Mutating a minibinder against chorismate mutase

A glutamate on a helix of chorismate mutase, our target, meets the starting binder in two ways: it hydrogen-bonds to the binder's N-terminal end and lies against its hydrophobic side chains.

Target: MSVRAVRGAIQLERDDADEIQQATAELMSTIMERNGFTKDDFISAWFTSTPDLHADFPAHGARLMGFTDVPLMCSVEIDVTGAMPRVVRVMAHVESDKPRGEVQHVYLRGAEALRRDIAQ

Starting minibinder, 77 residues: SLFAKRTGSKASFSAFFRRMVIVEKNAPKGMSMEEAVREVARQMGLSVDKVMAYYRENPDLFGYLDVKFEEYARRRQ

In silico complex, binder last:
């Protein structure tokens, strides 16, 4: 049994509780879909929101989709001048024997621009 | 992606997910999750049978949507 890290990000249109929940669920579901992970594979997930997103916790979206037995944490993203706005990011650790180079990191909507700096 | 392979299409899972959200927000009274899956498959030009099979085979991917449609169906009619 091995541990793998997976990253993702999604850009939202608005600081809106429903959109934060929906976008987080979309991001987590897409991570699972692209990697063949199930909820039971997850050890932990850590979310960040850019400072312009404060209507709800991304972790609430994960709880709604059934991540109830996985430790979740939310933090604010470092507020770098000129950074992409309205982004939810996730770093998760999963139990998986998938080779590290085959783990699919997920960047959705406008967040695809972030992949270039982290292509691994 | 597994979705594209299972549905025989170029459609992405995230695009399918987003359309499901739109349908949920506009759902007629009493629309079930399965009715919504069929409707979105039709809207995207996908095989309804293949998309329905994918939905049933991958419950972890649809938990958020299942909850949203279940909440709507349970509301006082």
């Amino acid at each position: 049994m091995s541990v793998r890290a997976v990253r993702g990000a999604i850009q939202l249109e608005r600081d809106d509780a429903d959109e934060i929940q929906q976008a987080t669920a979309e991001l987590m579901s897409t991570i699972m879909e692209r990697n063949g992970f199930t909820k039971d594979d997850f050890i932990s997930a850590w979310f960040t929101s850019t400072p312009d997103l404060h209507a709800d916790f991304p972790a609430h979206g994960a709880r709604l989709m059934g991540f109830t037995d996985v430790p979740l944490m939310c933090s604010v993203e470092i507020d770098v001048t000129g950074a992409m706005p309205r982004v939810v990011r996730v770093m998760a650790h999963v139990e998986s024997d998938k080779p590290r180079g085959e783990v699919q990191h997920v960047y959705l909507r406008g967040a695809e621009a972030l992949r270039r700096d982290i292509a691994q | 992606s597994l979705f594209a392979k299972r549905t025989g299409s170029k459609a992405s899972f995230s695009a399918f997910f987003r359309r499901m959200v739109i349908v949920e927000k506009n759902a007629p009274k009493g629309m079930s999750m399965e009715e919504a899956v069929r409707e979105v498959a039709r809207q995207m030009g996908l095989s309804v049978d293949k998309v329905m099979a994918y939905y049933r085979e991958n419950p972890d991917l649809f938990g958020y949507l299942d909850v949203k449609f279940e909440e709507y169906a349970r509301r006082r009619q």

All structures and binding effects here are computed rather than measured.

We begin with F13->R and V21->D in binder helix 2. F13 rests on the target's S29, T30 and E33, the glutamate just described, and V21 on its Q22. Following these mutations, the binder is predicted to bind far less tightly. The complex cannot be modelled reliably. Putting charges at hydrophobic contacts is a plausible cause, though we cannot apportion the blame.

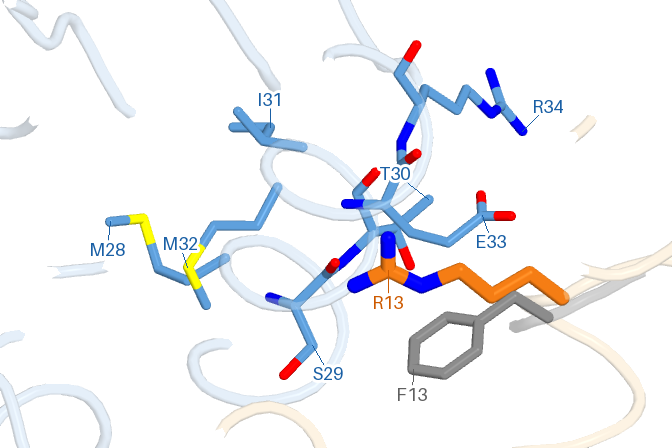
F13->R overlaid on the earlier pose near target S29, T30 and E33, with the old side chain gray, the new one orange and target residues blue. Only one of the repeated predictions is pictured each time, with dashes for its possible hydrogen bonds; the description keeps to bonds found in a majority of the models.

Consider F13->L with F17->N. A helical turn beyond F13, the binder's F17 covers target A25, E26 and S29. Relative to the start, predicted affinity is greatly lowered, and the binder's placement is uncertain. Removing both rings probably leaves too little nonpolar surface against the target helix.

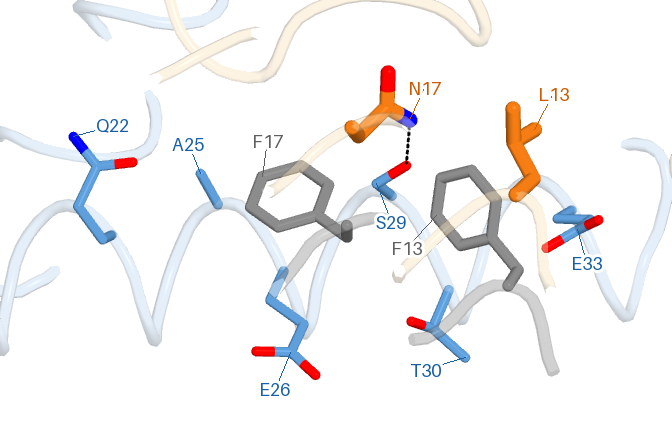
F13->L and F17->N beside target A25, E26, S29 and E33.

In binder helix 5, G63->W replaces a glycine that grazes target L64 and M65, while Y64->S replaces a tyrosine lying against those residues and Q21, Q22 and A25. For this variant, predicted affinity falls steeply. No dependable bound structure emerges. Serine may leave a gap, tryptophan may crowd the surface, or both.

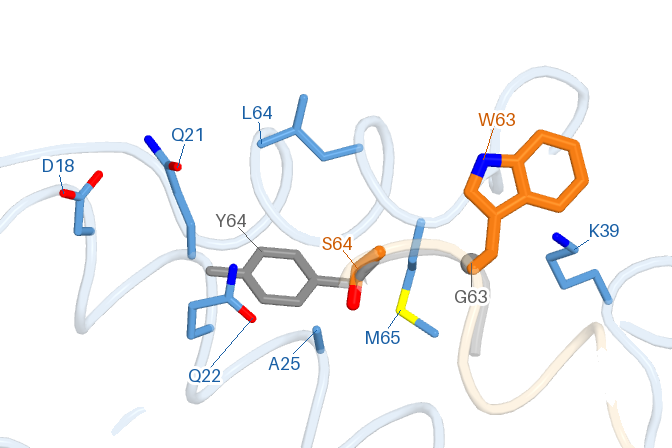
G63->W and Y64->S near target Q21, Q22, A25, L64 and M65.

Y64->R changes that same tyrosine alone. The computed result is a loss in affinity. Arginine retains target L64 and M65 but gives up Q21, Q22 and A25, and the binder's R18 stops resting on target E26. A flexible, charged side chain seems poorly suited to this partly hydrophobic patch.

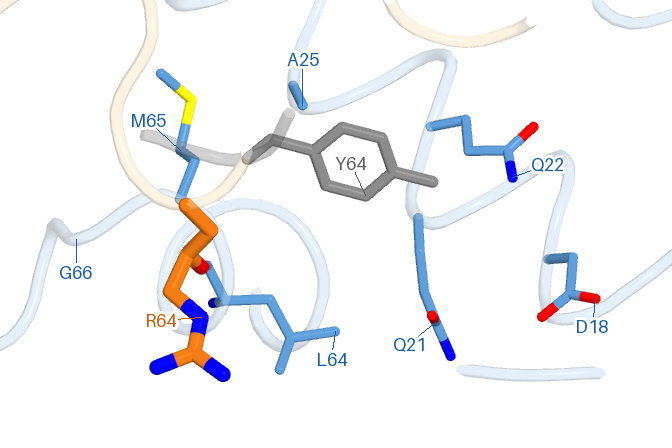
Y64->R among target Q21, Q22, A25, L64 and M65.

L2->R alters a loop residue whose backbone hydrogen-bonds to target E33. With this mutation, the binder is expected to bind more tightly. Arginine keeps the bond and also settles against target E33 and G36, which apparently outweighs its proximity to the target's positive K98. This becomes the best design so far.

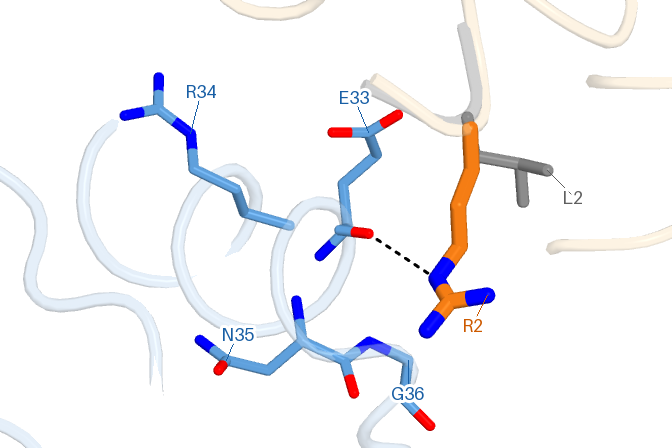
L2->R beside target E33, R34 and G36.

Take R2->N with D60->A. The first replaces that new arginine, and the second an aspartate that touches target M32 and T38 and holds K39 through a salt bridge and a backbone hydrogen bond. Predicted affinity is lowered. Asparagine retains only the backbone bond to target E33, alanine makes little contact, and the binder's L61 loses its packing against target S29. Either shortened side chain could be responsible.

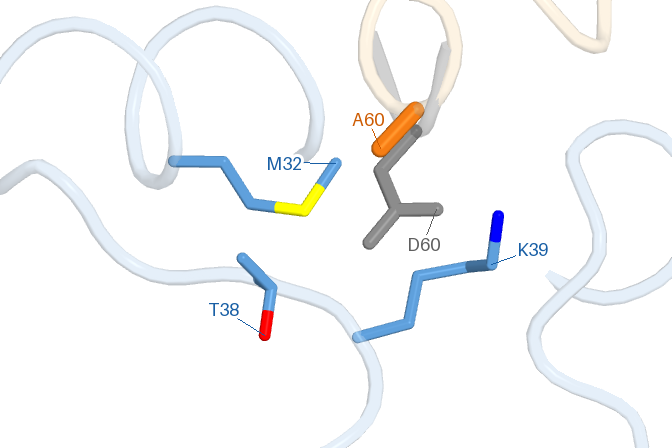
D60->A near target M32, T38 and K39.

Next come R18->D and L61->F. The binder's R18 forms a salt bridge with target E26 but sits near target R109, while its L61 nestles against target S29, M32 and E33. Modelled affinity falls. Aspartate pairs with R109 but now faces the negative E26, exchanging one repulsion for another. Phenylalanine keeps the backbone hydrogen bond to S29 but no longer packs there, so both mutations may carry a cost.

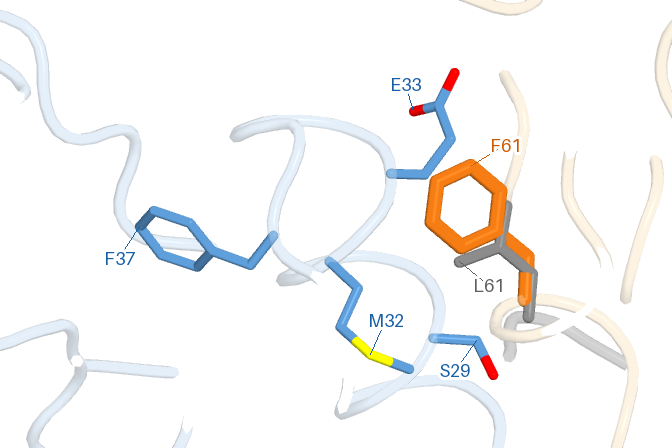
L61->F beside target S29, M32 and E33.

S1->R with R2->N moves the arginine from its place against target E33 and G36 to the chain's tip, where serine hydrogen-bonds to E33. The prediction is a gain in affinity. R1 takes over the contacts with E33 and G36 and hydrogen-bonds to the backbone of target F37, while N2 only brushes E33. The added reach may explain the gain, despite some lost contacts at the binder's Y54 and D60. Both mutations are carried forward.

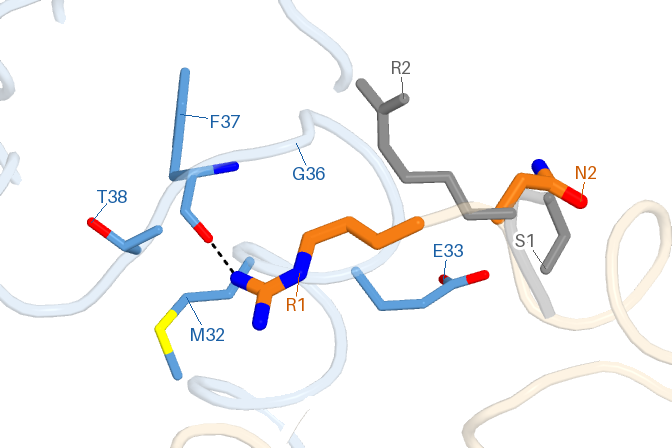
S1->R and R2->N near target E33, G36 and F37, with the old binder overlaid on the new pose.

F3->Y adds a hydroxyl to a residue that leans on target E33 and hydrogen-bonds to it through the backbone. Following this mutation, the binder is predicted to bind about as tightly as the best design so far. Both interactions persist, and the hydroxyl appears to add little. Although the binder's R1 picks up contacts with target E33 and T38, phenylalanine stays.

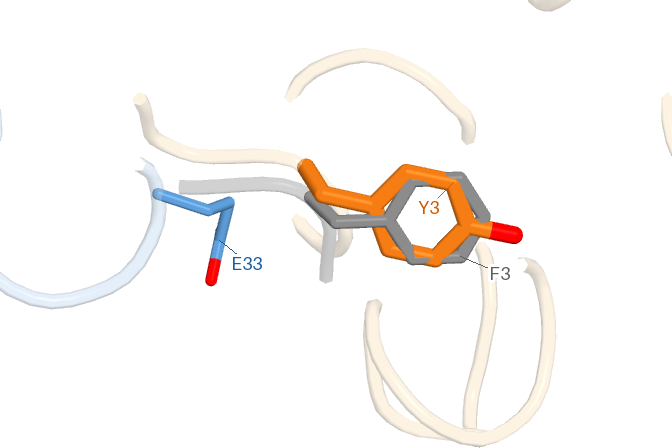
F3->Y beside target E33.

Consider R1->S with F13->L, replacing the arginine that reaches target F37 and the ring over target S29, T30 and E33. Predicted affinity is sharply lowered. Serine scarcely meets E33, and leucine loses T30. The combined loss of loop and helix contacts is a likely cause, and new hydrogen bonds from the binder's N2 and S14 do not compensate.

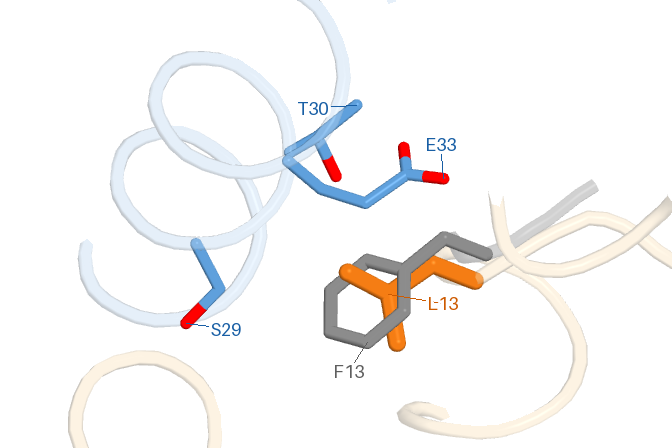
F13->L against target S29, T30 and E33.

F3->W enlarges the ring beside target E33, and D60->L replaces the aspartate bonded to the backbone of target K39. For this variant, computed affinity falls a long way. Tryptophan keeps the existing contacts, and leucine touches target M32 and K39 without the hydrogen bond. The binder's R1 also loses its bond to target F37. These losses may contribute, but do not clearly explain so large a drop.

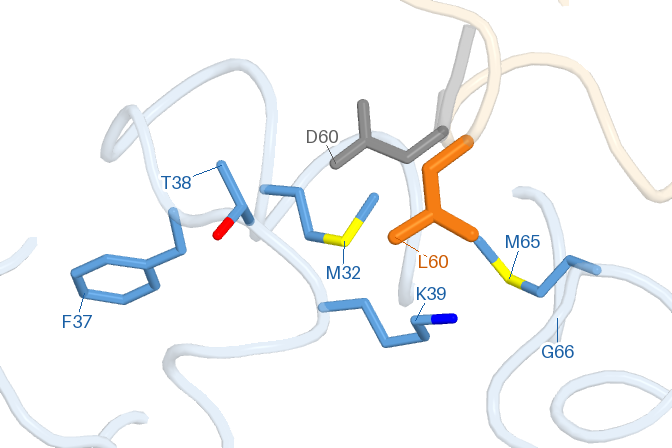
D60->L near target M32, F37 and K39.

N2->R and G63->A alter residues that only skim the target, the first at E33 and the second at L64 and M65. The modelled result is a gain in affinity. R2 lies along target E33 and R34 and hydrogen-bonds to the R34 backbone, while the alanine methyl meets target M65. Alanine also generally steadies a helix better than glycine, so either mutation could help. The gain comes even as the binder's D60 loses its hold on target K39. Both mutations join the best design so far.

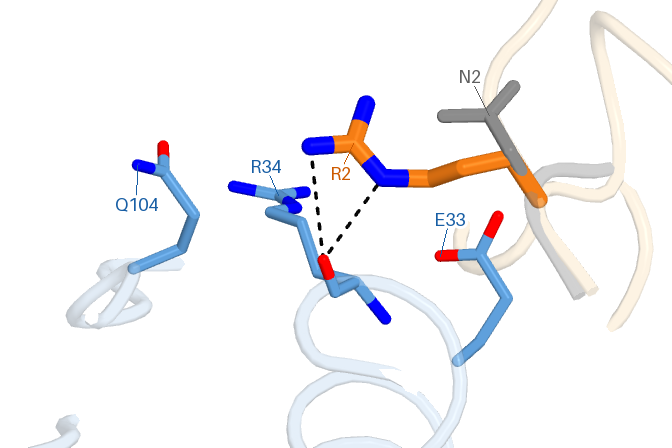
N2->R beside target E33, R34 and Q104.

Y64->V shrinks the binder side chain spanning target Q21, Q22, A25, L64 and M65. With this mutation, the binder is expected to bind about as tightly as before. Valine keeps the hydrophobic partners A25, L64 and M65, and the binder's K68 takes up the glutamines. Compared with arginine, this suggests that nonpolar contact matters more here than the ring itself. Tyrosine is retained.

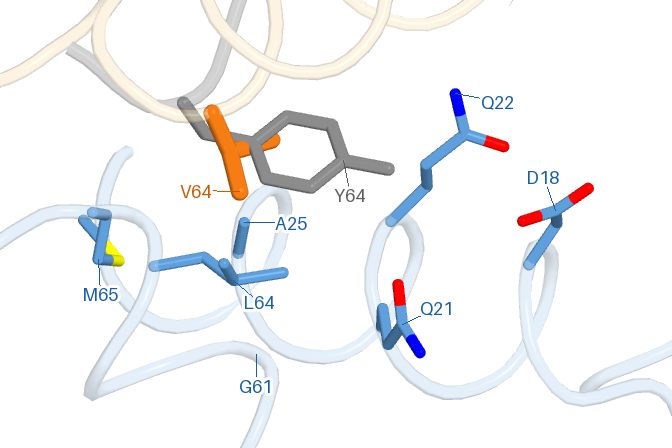
Y64->V among target Q21, Q22, A25, L64 and M65.

Take R1->S with D60->E. The binder's R1 touches target G36 and bonds to F37, whereas its D60 now sits loosely near target M32 and K39. Predicted affinity is lowered. The longer glutamate reaches target M32, T38 and K39, restoring the K39 backbone bond, but serine bonds only to target E33, and the binder's R2 no longer packs against target R34. The N-terminal losses plausibly outweigh the recovered contacts.

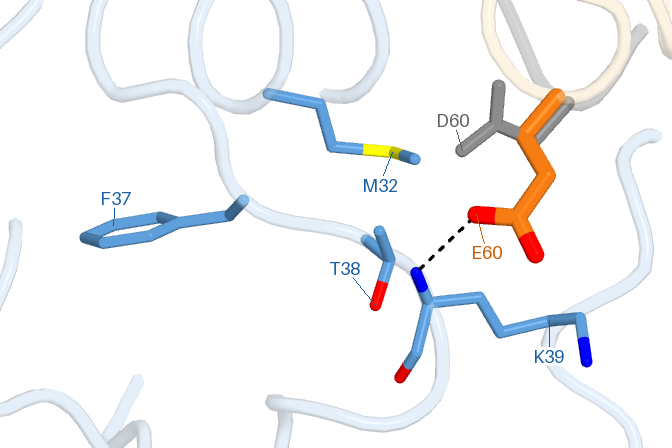
D60->E near target M32, T38 and K39.

F13->Y adds a hydroxyl to the ring over target S29, T30 and E33, and A63->L enlarges the side chain touching target M65. For this variant, predicted affinity falls. Tyrosine gains a hydrogen bond to S29, and leucine still meets only M65. However, the binder's F17 loses its packing against S29, and its L61 loses the backbone bond there. Added bulk at either position may disturb the neighbors' fit.

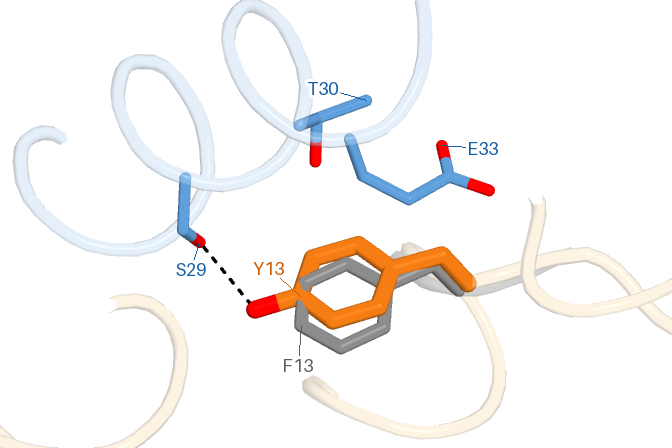
F13->Y against target S29, T30 and E33.

V21->H and Y64->K replace the valine on target Q22 and the tyrosine over the patch around target A25, L64 and M65. The prediction is a large loss in affinity. With no trustworthy complex to inspect, we can only infer that polar and charged groups suit these positions poorly.

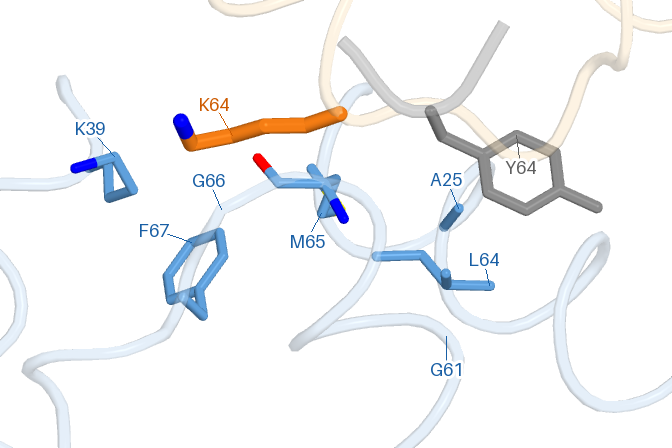
Y64->K overlaid on the earlier pose near target A25, L64 and M65.

The best design overall carries S1->R, L2->R and G63->A, and is predicted to bind far more tightly than the start.

Final design: RRFAKRTGSKASFSAFFRRMVIVEKNAPKGMSMEEAVREVARQMGLSVDKVMAYYRENPDLFAYLDVKFEEYARRRQ

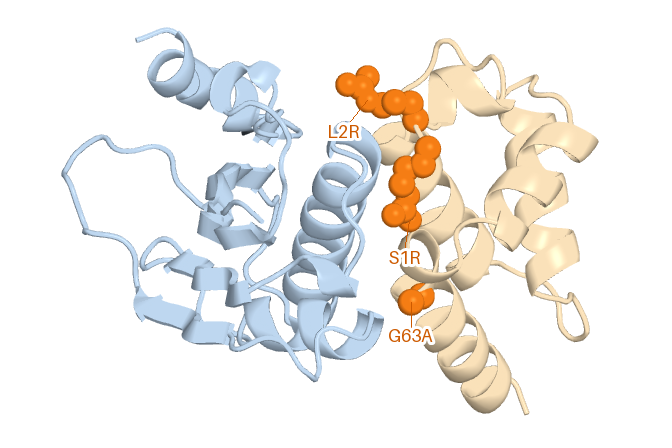
The final complex, with the target pale blue, the binder pale orange and the side chains that differ from the start as orange spheres.

For this target, the predictions favor hydrophobic cover along its helix from Q22 to E33, supplied by the binder's F13, F17, V21 and L61. Every variant that changes these fares worse, although none changes one alone. Binder position 64 needs a side chain that can cover target A25, L64 and M65, with tyrosine and valine serving similarly. Beside it, alanine at 63 appears to fit, while bulkier residues occur only in poorer variants.

At the binder's N-terminus, the predictions favor arginines at positions 1 and 2, long enough to lie along the target and hydrogen-bond to its backbone at F37 and R34. Binder position 3 accepts phenylalanine or tyrosine against target E33. Keeping the binder's R18 and D60 is reasonable, though the evidence comes only from paired mutations. Above all, the predictions argue against putting charged or small polar residues on the hydrophobic face, or adding a hydrogen bond at the expense of the contacts around it.